# Shaping a minibinder for Sigma-K factor

The site on Sigma-K factor, a bacterial transcription initiation protein, poses a mixed chemical problem. Its helices display aliphatic and aromatic side chains among many charged ones, so a binder has to cover greasy surface without stranding charges away from water.

The target sequence: MKINEENYIRELKQHNESALAYIIERYGGLVKSVVRKHLYALPQYQEECMNDIFFQVWNNIQYFDCMKNSFKNWIAGVSRYRAIDCLRKHRRELEVENIEDVAAAKEEEAYQRLIDQEISKELEQMLSCLNPRDQELFRRLYIEEQDISQVSREMGMQESAVYNHVSRGKRKIRNLYPREQKER

The starting minibinder, 66 residues in three helices: MTFKEFKEKALKILKETGFGFFGKPFYDLLIITLKMAERAGYSKEEKKEIVKEFTIEALLIIFEED

Modelled complex:
């Protein structure tokens, strides 16, 4: 199948390797520019960083939503975060010895615990506007990643009922958390 | 950079990536952001606010209408 501007995202979501090759050719310059900007002092890690970025694109393309972001902006964002992390990781190796590595590992575990605690808190608060049945629907579908057929079977609901409850629940949540609509 | 400016820039990058699911990519982005906030000298409460707002944004992305 010939990969082109109209199909490369769809083909990448199906893990077609030709689509990744197209993206590397098309966006390689952008990714390289971002990597060089952040890793100019660490040229020996630039190629590894670029490979990591394209690996992240391959593994995370299912999270790209063209209705919310252009692919150009999306891959640039992925590139920035991976390059910054690469710089920070390898700057530690250049600046300081093993004592900071132990402290960094403990710090990361503490951040993971903080994140889990806050997610649980915010999820509970956000879902509290829904009845307990609908709260469970949302947890199964969006946190546990169960598919609709599994949820329908295990909760004793028709799939159409699951869709209807989710749609109504989304509206309730959206009304309580209005988004800012600024574009710059 | 003020904390407000840092937070707004971090949230913009989360929105650009579209990570609306609480998987490894979301955790990686948030951990990186928290490490940057630590180097910038922001308080524990400011770091908690970053996590809260990232979580809310990810949930809103998940709950976006068709």
């Amino acid at each position: 199948m010939k990969i082109n501007e109209e199909n490369y995202i769809r083909e990448l979501k199906q893990h077609n390797e030709s689509a990744l090759a197209y993206i590397i050719e098309r966006y390689g310059g952008l990714v390289k520019s971002v990597v060089r900007k952040h890793l100019y002092a660490l040229p020996q890690y630039q190629e590894e960083c670029m490979n990591d970025i394209f690996f992240q694109v391959w593994n995370n393309i299912q999270y790209f939503d063209c209705m919310k972001n252009s692919f150009k902006n999306w891959i640039a964002g992925v590139s920035r975060y991976r390059a910054i992390d690469c710089l920070r990781k390898h700057r530690r190796e250049l600046e300081v010895e093993n004592i900071e590595d132990v402290a960094a590992a403990k710090e990361e575990e503490a951040y993971q615990r903080l994140i889990d605690q806050e997610i649980s808190k915010e999820l509970e608060q956000m879902l509290s506007c829904l009845n307990p049945r609908d709260q469970e629907l949302f947890r199964r579908l969006y946190i546990e990643e169960q598919d609709i057929s599994q949820v329908s079977r295990e909760m004793g609901m028709q799939e159409s009922a699951v869709y209807n409850h989710v749609s109504r629940g989304k509206r309730k949540i959206r009304n309580l958390y209005p988004r800012e609509q600024k574009e710059r | 950079m003020t904390f407000k400016e840092f937070k707004e820039k971090a949230l913009k990058i989360l929105k650009e990536t579209g990570f609306g699911f609480f998987g490894k990519p979301f955790y990686d982005l948030l951990i990186i952001t928290l490490k940057m906030a630590e180097r910038a000298g922001y308080s524990k409460e400011e770091k908690k606010e970053i996590v809260k707002e990232f979580t809310i944004e990810a949930l809103l992305i998940i709950f976006e209408e068709d």

Every structure and outcome here comes from prediction, not from measurement. Each round edits the parent, meaning the best design so far. Edits always refer to binder residues.

## Round 1: K52V and L59I

K52V with L59I gives a predicted loss, and the parent stays. In helix 3, K52 lies against target E122, and L59 against target L123 and M126. The variant cannot be placed reliably, so its contacts are unknown. Both replacements are beta-branched, which may suit the helix poorly.

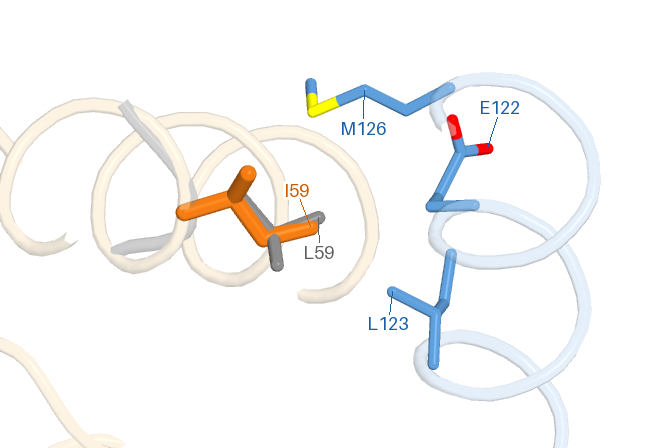
L59I, with the variant laid onto the parent's pose, shows the old side chain in gray, the new in orange, and target E122, L123 and M126 in blue. The close-ups each come from a single predicted structure, whose polar contacts are dashed; a bond that most other predictions lack is treated as absent in the text.

## Round 2: I31Y and F63Q

The I31Y, F63Q variant is expected to be a weaker binder. The parent's I31, in helix 2, meets target E108, Q112 and I115, while F63, in helix 3, nestles among target M126, F138, Y142 and I173. No dependable pose emerges. Tyrosine may crowd the first site, or polar glutamine may serve the second badly.

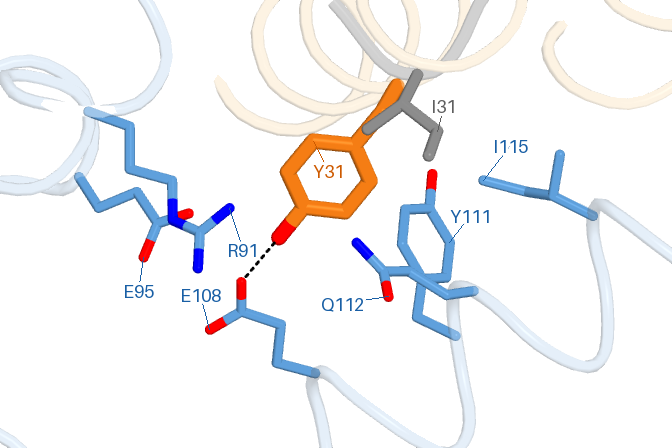
I31Y beside target E108, Y111, Q112 and I115.

## Round 3: V51L and L60H

Pairing V51L with L60H brings a predicted loss. In the parent's helix 3, V51 touches target L114, I115 and E118, and L60 touches target Y177 and R179. The variant's placement is uncertain, leaving extra bulk at 51 and polarity at 60 as possible causes.

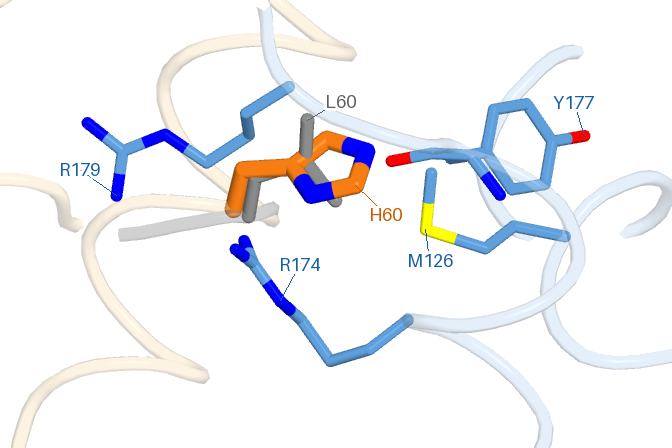
L60H laid onto the parent's pose, near target M126, Y177 and R179.

## Round 4: E16V and F63Y

E16V and F63Y together are expected to make a weaker binder. Valine cannot keep the salt bridge from E16, in helix 1, to target R80, and tyrosine brings a hydroxyl to the greasy surroundings of F63. Either could matter, but there is no trustworthy pose to inspect.

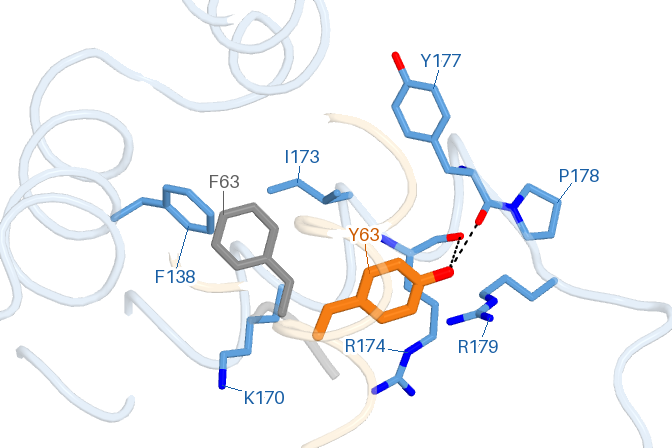
F63Y among target F138, K170, I173 and R174.

## Round 5: F22V and K35L

F22V plus K35L leaves predicted binding about the same, and the parent stays. Valine preserves the loop's contacts with target I119 and I143. In helix 2, L35 still meets target Y111, giving up a salt bridge to target E108 while relieving a like-charge approach to target R88. Those effects may cancel.

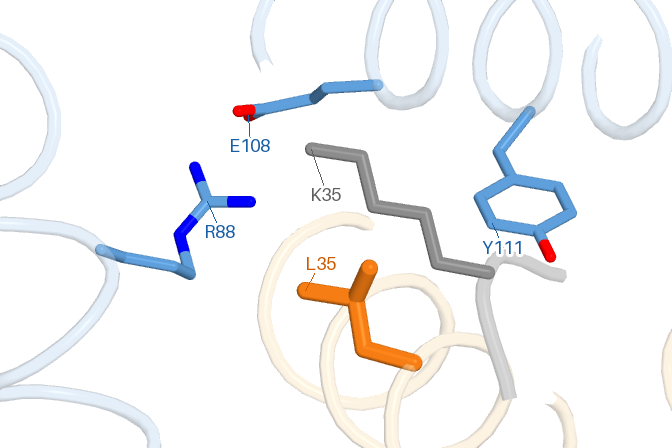
K35L with target R88, E108 and Y111.

## Round 6: A10I and K48A

Little predicted change follows A10I and K48A, so neither is kept. Position 10, in helix 1, has no lasting contact in either form. Trimming K48 in helix 3 removes its contact with target L114, which binder V51 also loses. That packing appears dispensable here.

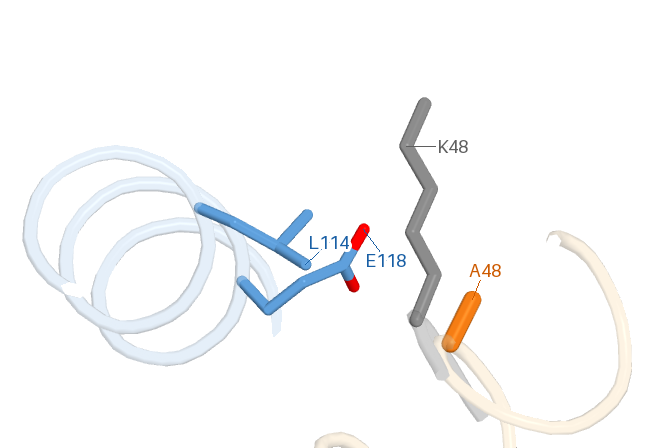
K48A near target L114 and E118.

## Round 7: F21I and L29F

F21I with L29F is a predicted tie and is set aside. Loop residue 21 trades target Y63 and E145 for a glancing touch on target Y142, and residue 29, in helix 2, leaves target Y81. The binder shifts, suggesting that it has more than one comparable way to sit.

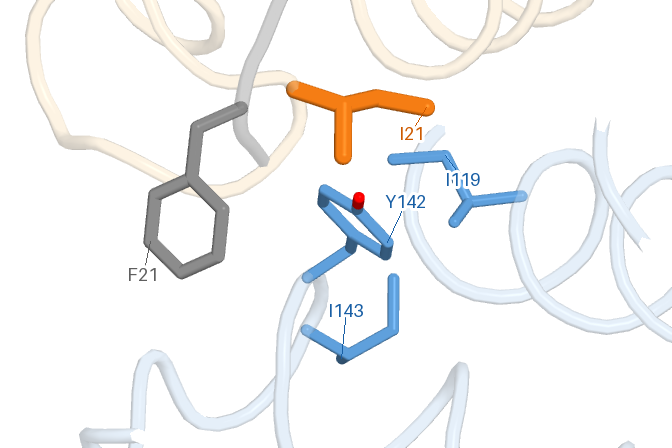
F21I, with the parent laid onto the new pose, near target I119, Y142 and I143.

## Round 8: L30F and L59S

A predicted loss follows L30F and L59S. The parent's L30, in helix 2, rests on target I115, and L59 covers target L123 and M126. The variant finds no convincing pose. Phenylalanine may be too large at 30, or serine too small and polar at 59.

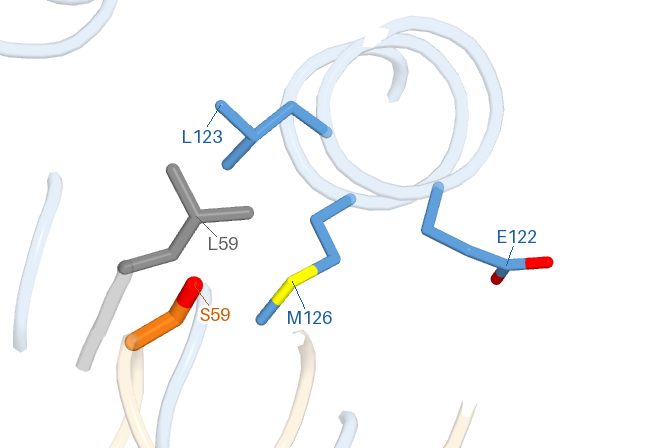
L59S beside target E122, L123 and M126.

## Round 9: Y27M and D28Y

With Y27M and D28Y, the design is expected to be a weaker binder. In helix 2, Y27 lies across target I115 and I119 and hydrogen-bonds to target D116, while D28 only grazes target R82. Methionine cannot donate that hydrogen bond, a plausible cost, though the new pose is too uncertain to tell.

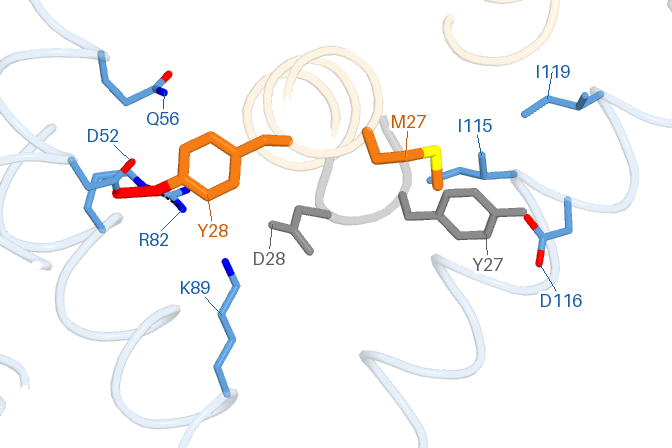
Y27M and D28Y with target R82, I115, D116 and I119.

## Round 10: F19I and I62Q

F19I and I62Q make no clear predicted difference and are dropped. Loop residue 19 lets go of target W74 as the pose moves, apparently at little net cost. In helix 3, glutamine leans on target Y142 as isoleucine does, so position 62 seems to tolerate polarity.

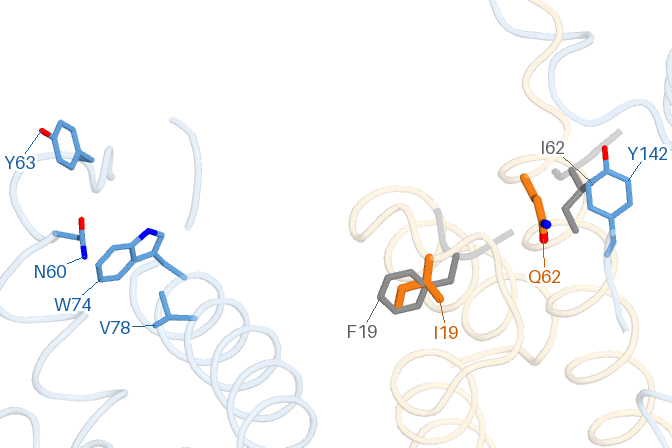
I62Q and F19I with target Y63, W74 and Y142.

## Round 11: E16D and E64D

Predicted binding holds level with E16D and E64D, leaving the starting design as parent. D16 retains the backbone hydrogen bond to target N69 and the salt bridge to target R80. The shorter D64, ending helix 3, loses its bridge to target R179, which thus appears inessential.

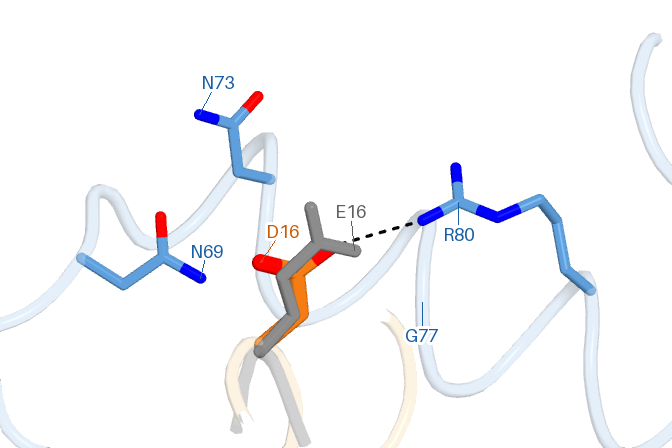
E16D near target N69 and R80.

## Round 12: Y27K and L29F

Y27K with L29F yields a large predicted gain and becomes the parent. K27 replaces the hydrogen bond to target D116 with a salt bridge and still touches target I119. F29 loses target Y81 and finds no steady partner. In the shifted pose, binder F22 forms a backbone-to-backbone hydrogen bond with target Y142, and binder F26 reaches target I119.

Lysine's charged tip and hydrocarbon stem plausibly suit an acid bordered by isoleucines. Still, neither edit is tested alone, and L29F could contribute despite the tie in round 7.

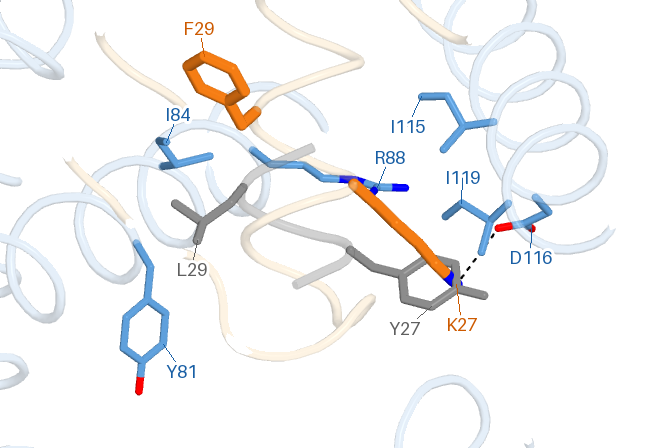
Y27K and L29F with target Y81, I115, D116 and I119.

## Round 13: T17Y and L59E

T17Y and L59E produce a predicted loss. Y17, in helix 1, engages target R80 more fully than threonine. E59, however, loses target L123 and puts a negative charge beside target E122, while binder I56 and L60 also lose packing. Repulsion along helix 3 may outweigh any benefit at 17.

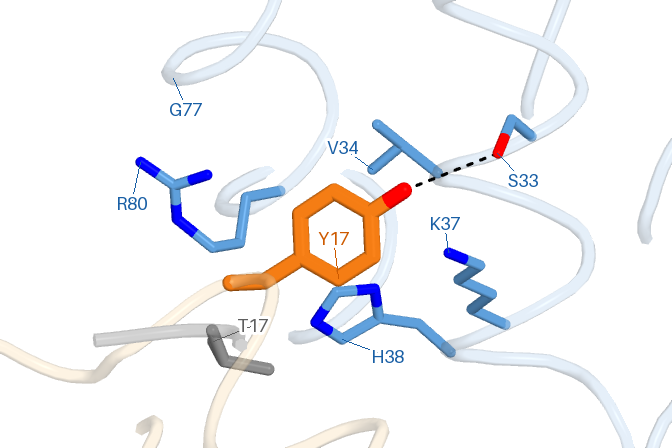
T17Y near target K37, H38, G77 and R80.

## Round 14: F19I and F22N

Combining F19I and F22N is expected to give a weaker binder. Residue 19 has only a faint contact with target I84 to lose. N22 gives up target I119 and I143 and the backbone bond to target Y142. Binder F21 moves onto those isoleucines, apparently without making up the difference.

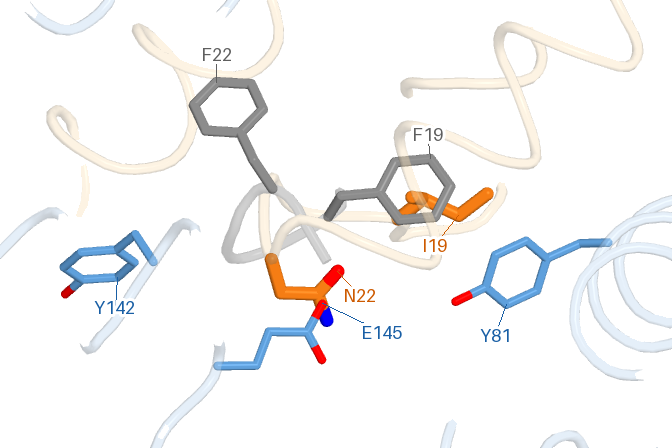
F22N and F19I, with the parent laid onto the new pose, near target Y81, Y142 and E145.

## Round 15: F22V and K47I

The F22V, K47I variant is expected to be a stronger binder, and both edits carry forward. V22 keeps target I119 but loses target I143 and the backbone bond to target Y142. I47, in helix 3, merely brushes target Y111, which now hydrogen-bonds to binder E38 instead of K47. The pose shifts, and binder I13 meets target R80. These contacts do not readily explain the result, and F22V is part of a tie in round 5.

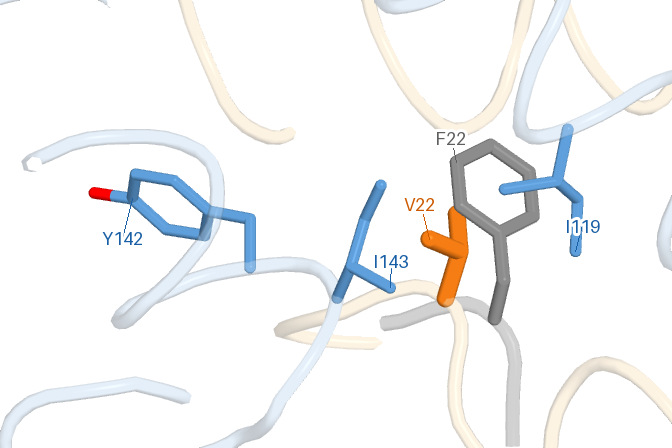
F22V beside target I119, Y142 and I143.

## Round 16: I13D and T55F

I13D with T55F causes a large predicted loss. D13, in helix 1, no longer touches target R80. F55, in helix 3, keeps target I119 and E122 and exchanges target E118 for L123 and M126. Meanwhile the binder shifts, and its V22 and K27 both lose target I119. The ring may be displacing useful packing, though I13D could share the blame.

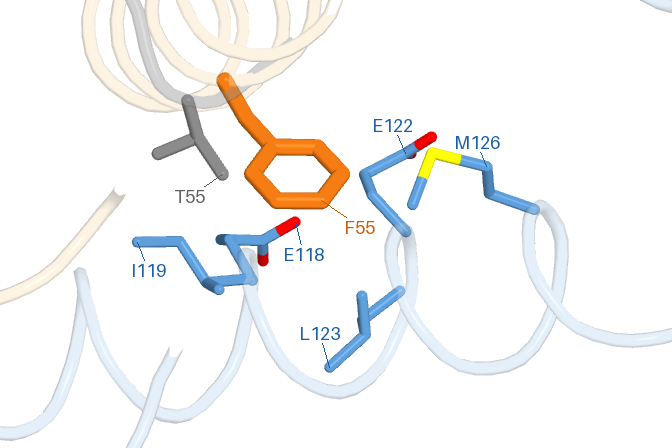
T55F among target E118, I119, E122, L123 and M126.

## Round 17: F19L and F29L

F19L and F29L amount to a predicted loss. Neither position holds a steady target contact before or after, so direct contacts offer no explanation. The pose moves and binder F63 loses target Y142, hinting that one or both rings help shape the binder.

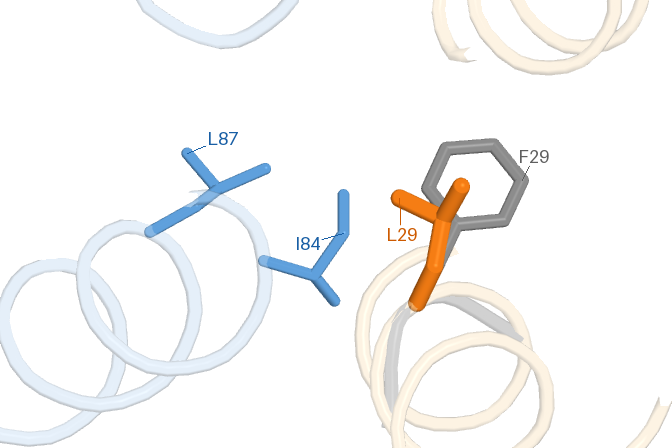
F29L, with the parent laid onto the new pose, near target I84 and L87.

## Round 18: P25G and I31L

P25G and I31L deliver a predicted gain and are kept. Position 25, early in helix 2, has no stable target contact either way. L31 retains target E108 and swaps target I115 for Y111 and Q112. As the pose adjusts, binder K27 picks up target I115, and backbone hydrogen bonds link binder V22 to target Y142 and binder K24 to target E145. Glycine may let the adjoining loop settle, or leucine may fit better.

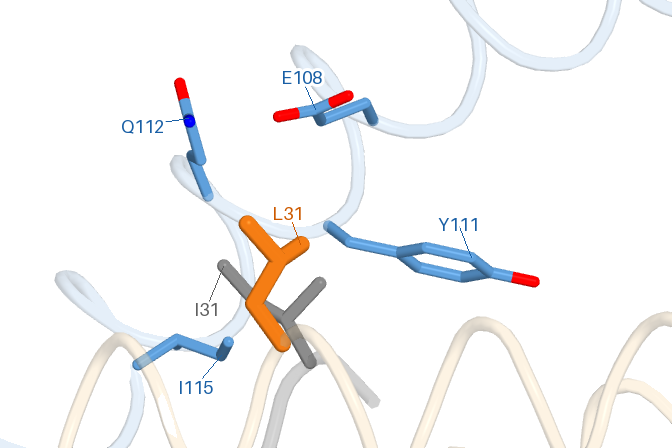
I31L beside target E108, Y111, Q112 and I115.

## The final design

The best design comes from round 18 and carries F22V, P25G, Y27K, L29F, I31L and K47I. It is expected to be a far stronger binder than the start, and its interface is modelled with confidence.

Its sequence: MTFKEFKEKALKILKETGFGFVGKGFKDFLLITLKMAERAGYSKEEIKEIVKEFTIEALLIIFEED

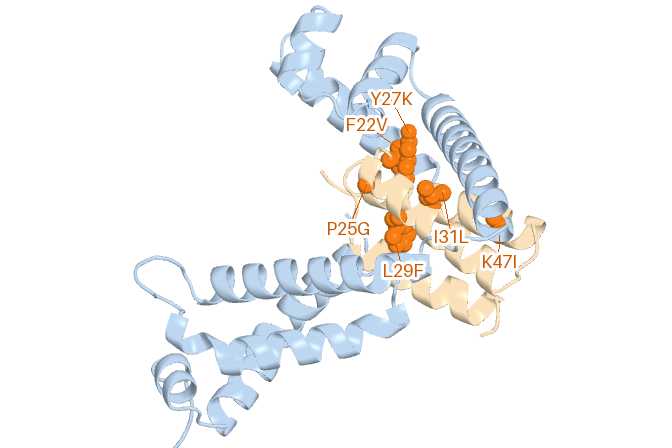
The final complex, with the target pale blue, the binder pale orange and the side chains that differ from the start as orange spheres.

## What this target wants

The predictions favor an interface built on binder helices 2 and 3 and the loop before helix 2. Because the edits come in pairs, preferences at single positions remain inferences.

On helix 2, they favor lysine at 27, pairing with target D116 while covering target I115 and I119. Leucines at 30, 31 and 34 cover the surface around target Y111 and I115. In the loop, valine or phenylalanine at 22 supplies nonpolar contact with target I119, while backbone hydrogen bonds reach target Y142 and E145. Glycine at 25, phenylalanine at 29 and isoleucine at 47 accompany predicted gains, for less clear reasons.

On helix 3, the predictions favor compact side chains at 51 and 55, leucines at 59 and 60 around target M126, and phenylalanine at 63 against target F138, Y142 and I173.

They disfavor designs with polar groups at 22, 59, 60 or 63, including an acid beside target E122, and designs with added bulk at 30, 31, 51 or 55.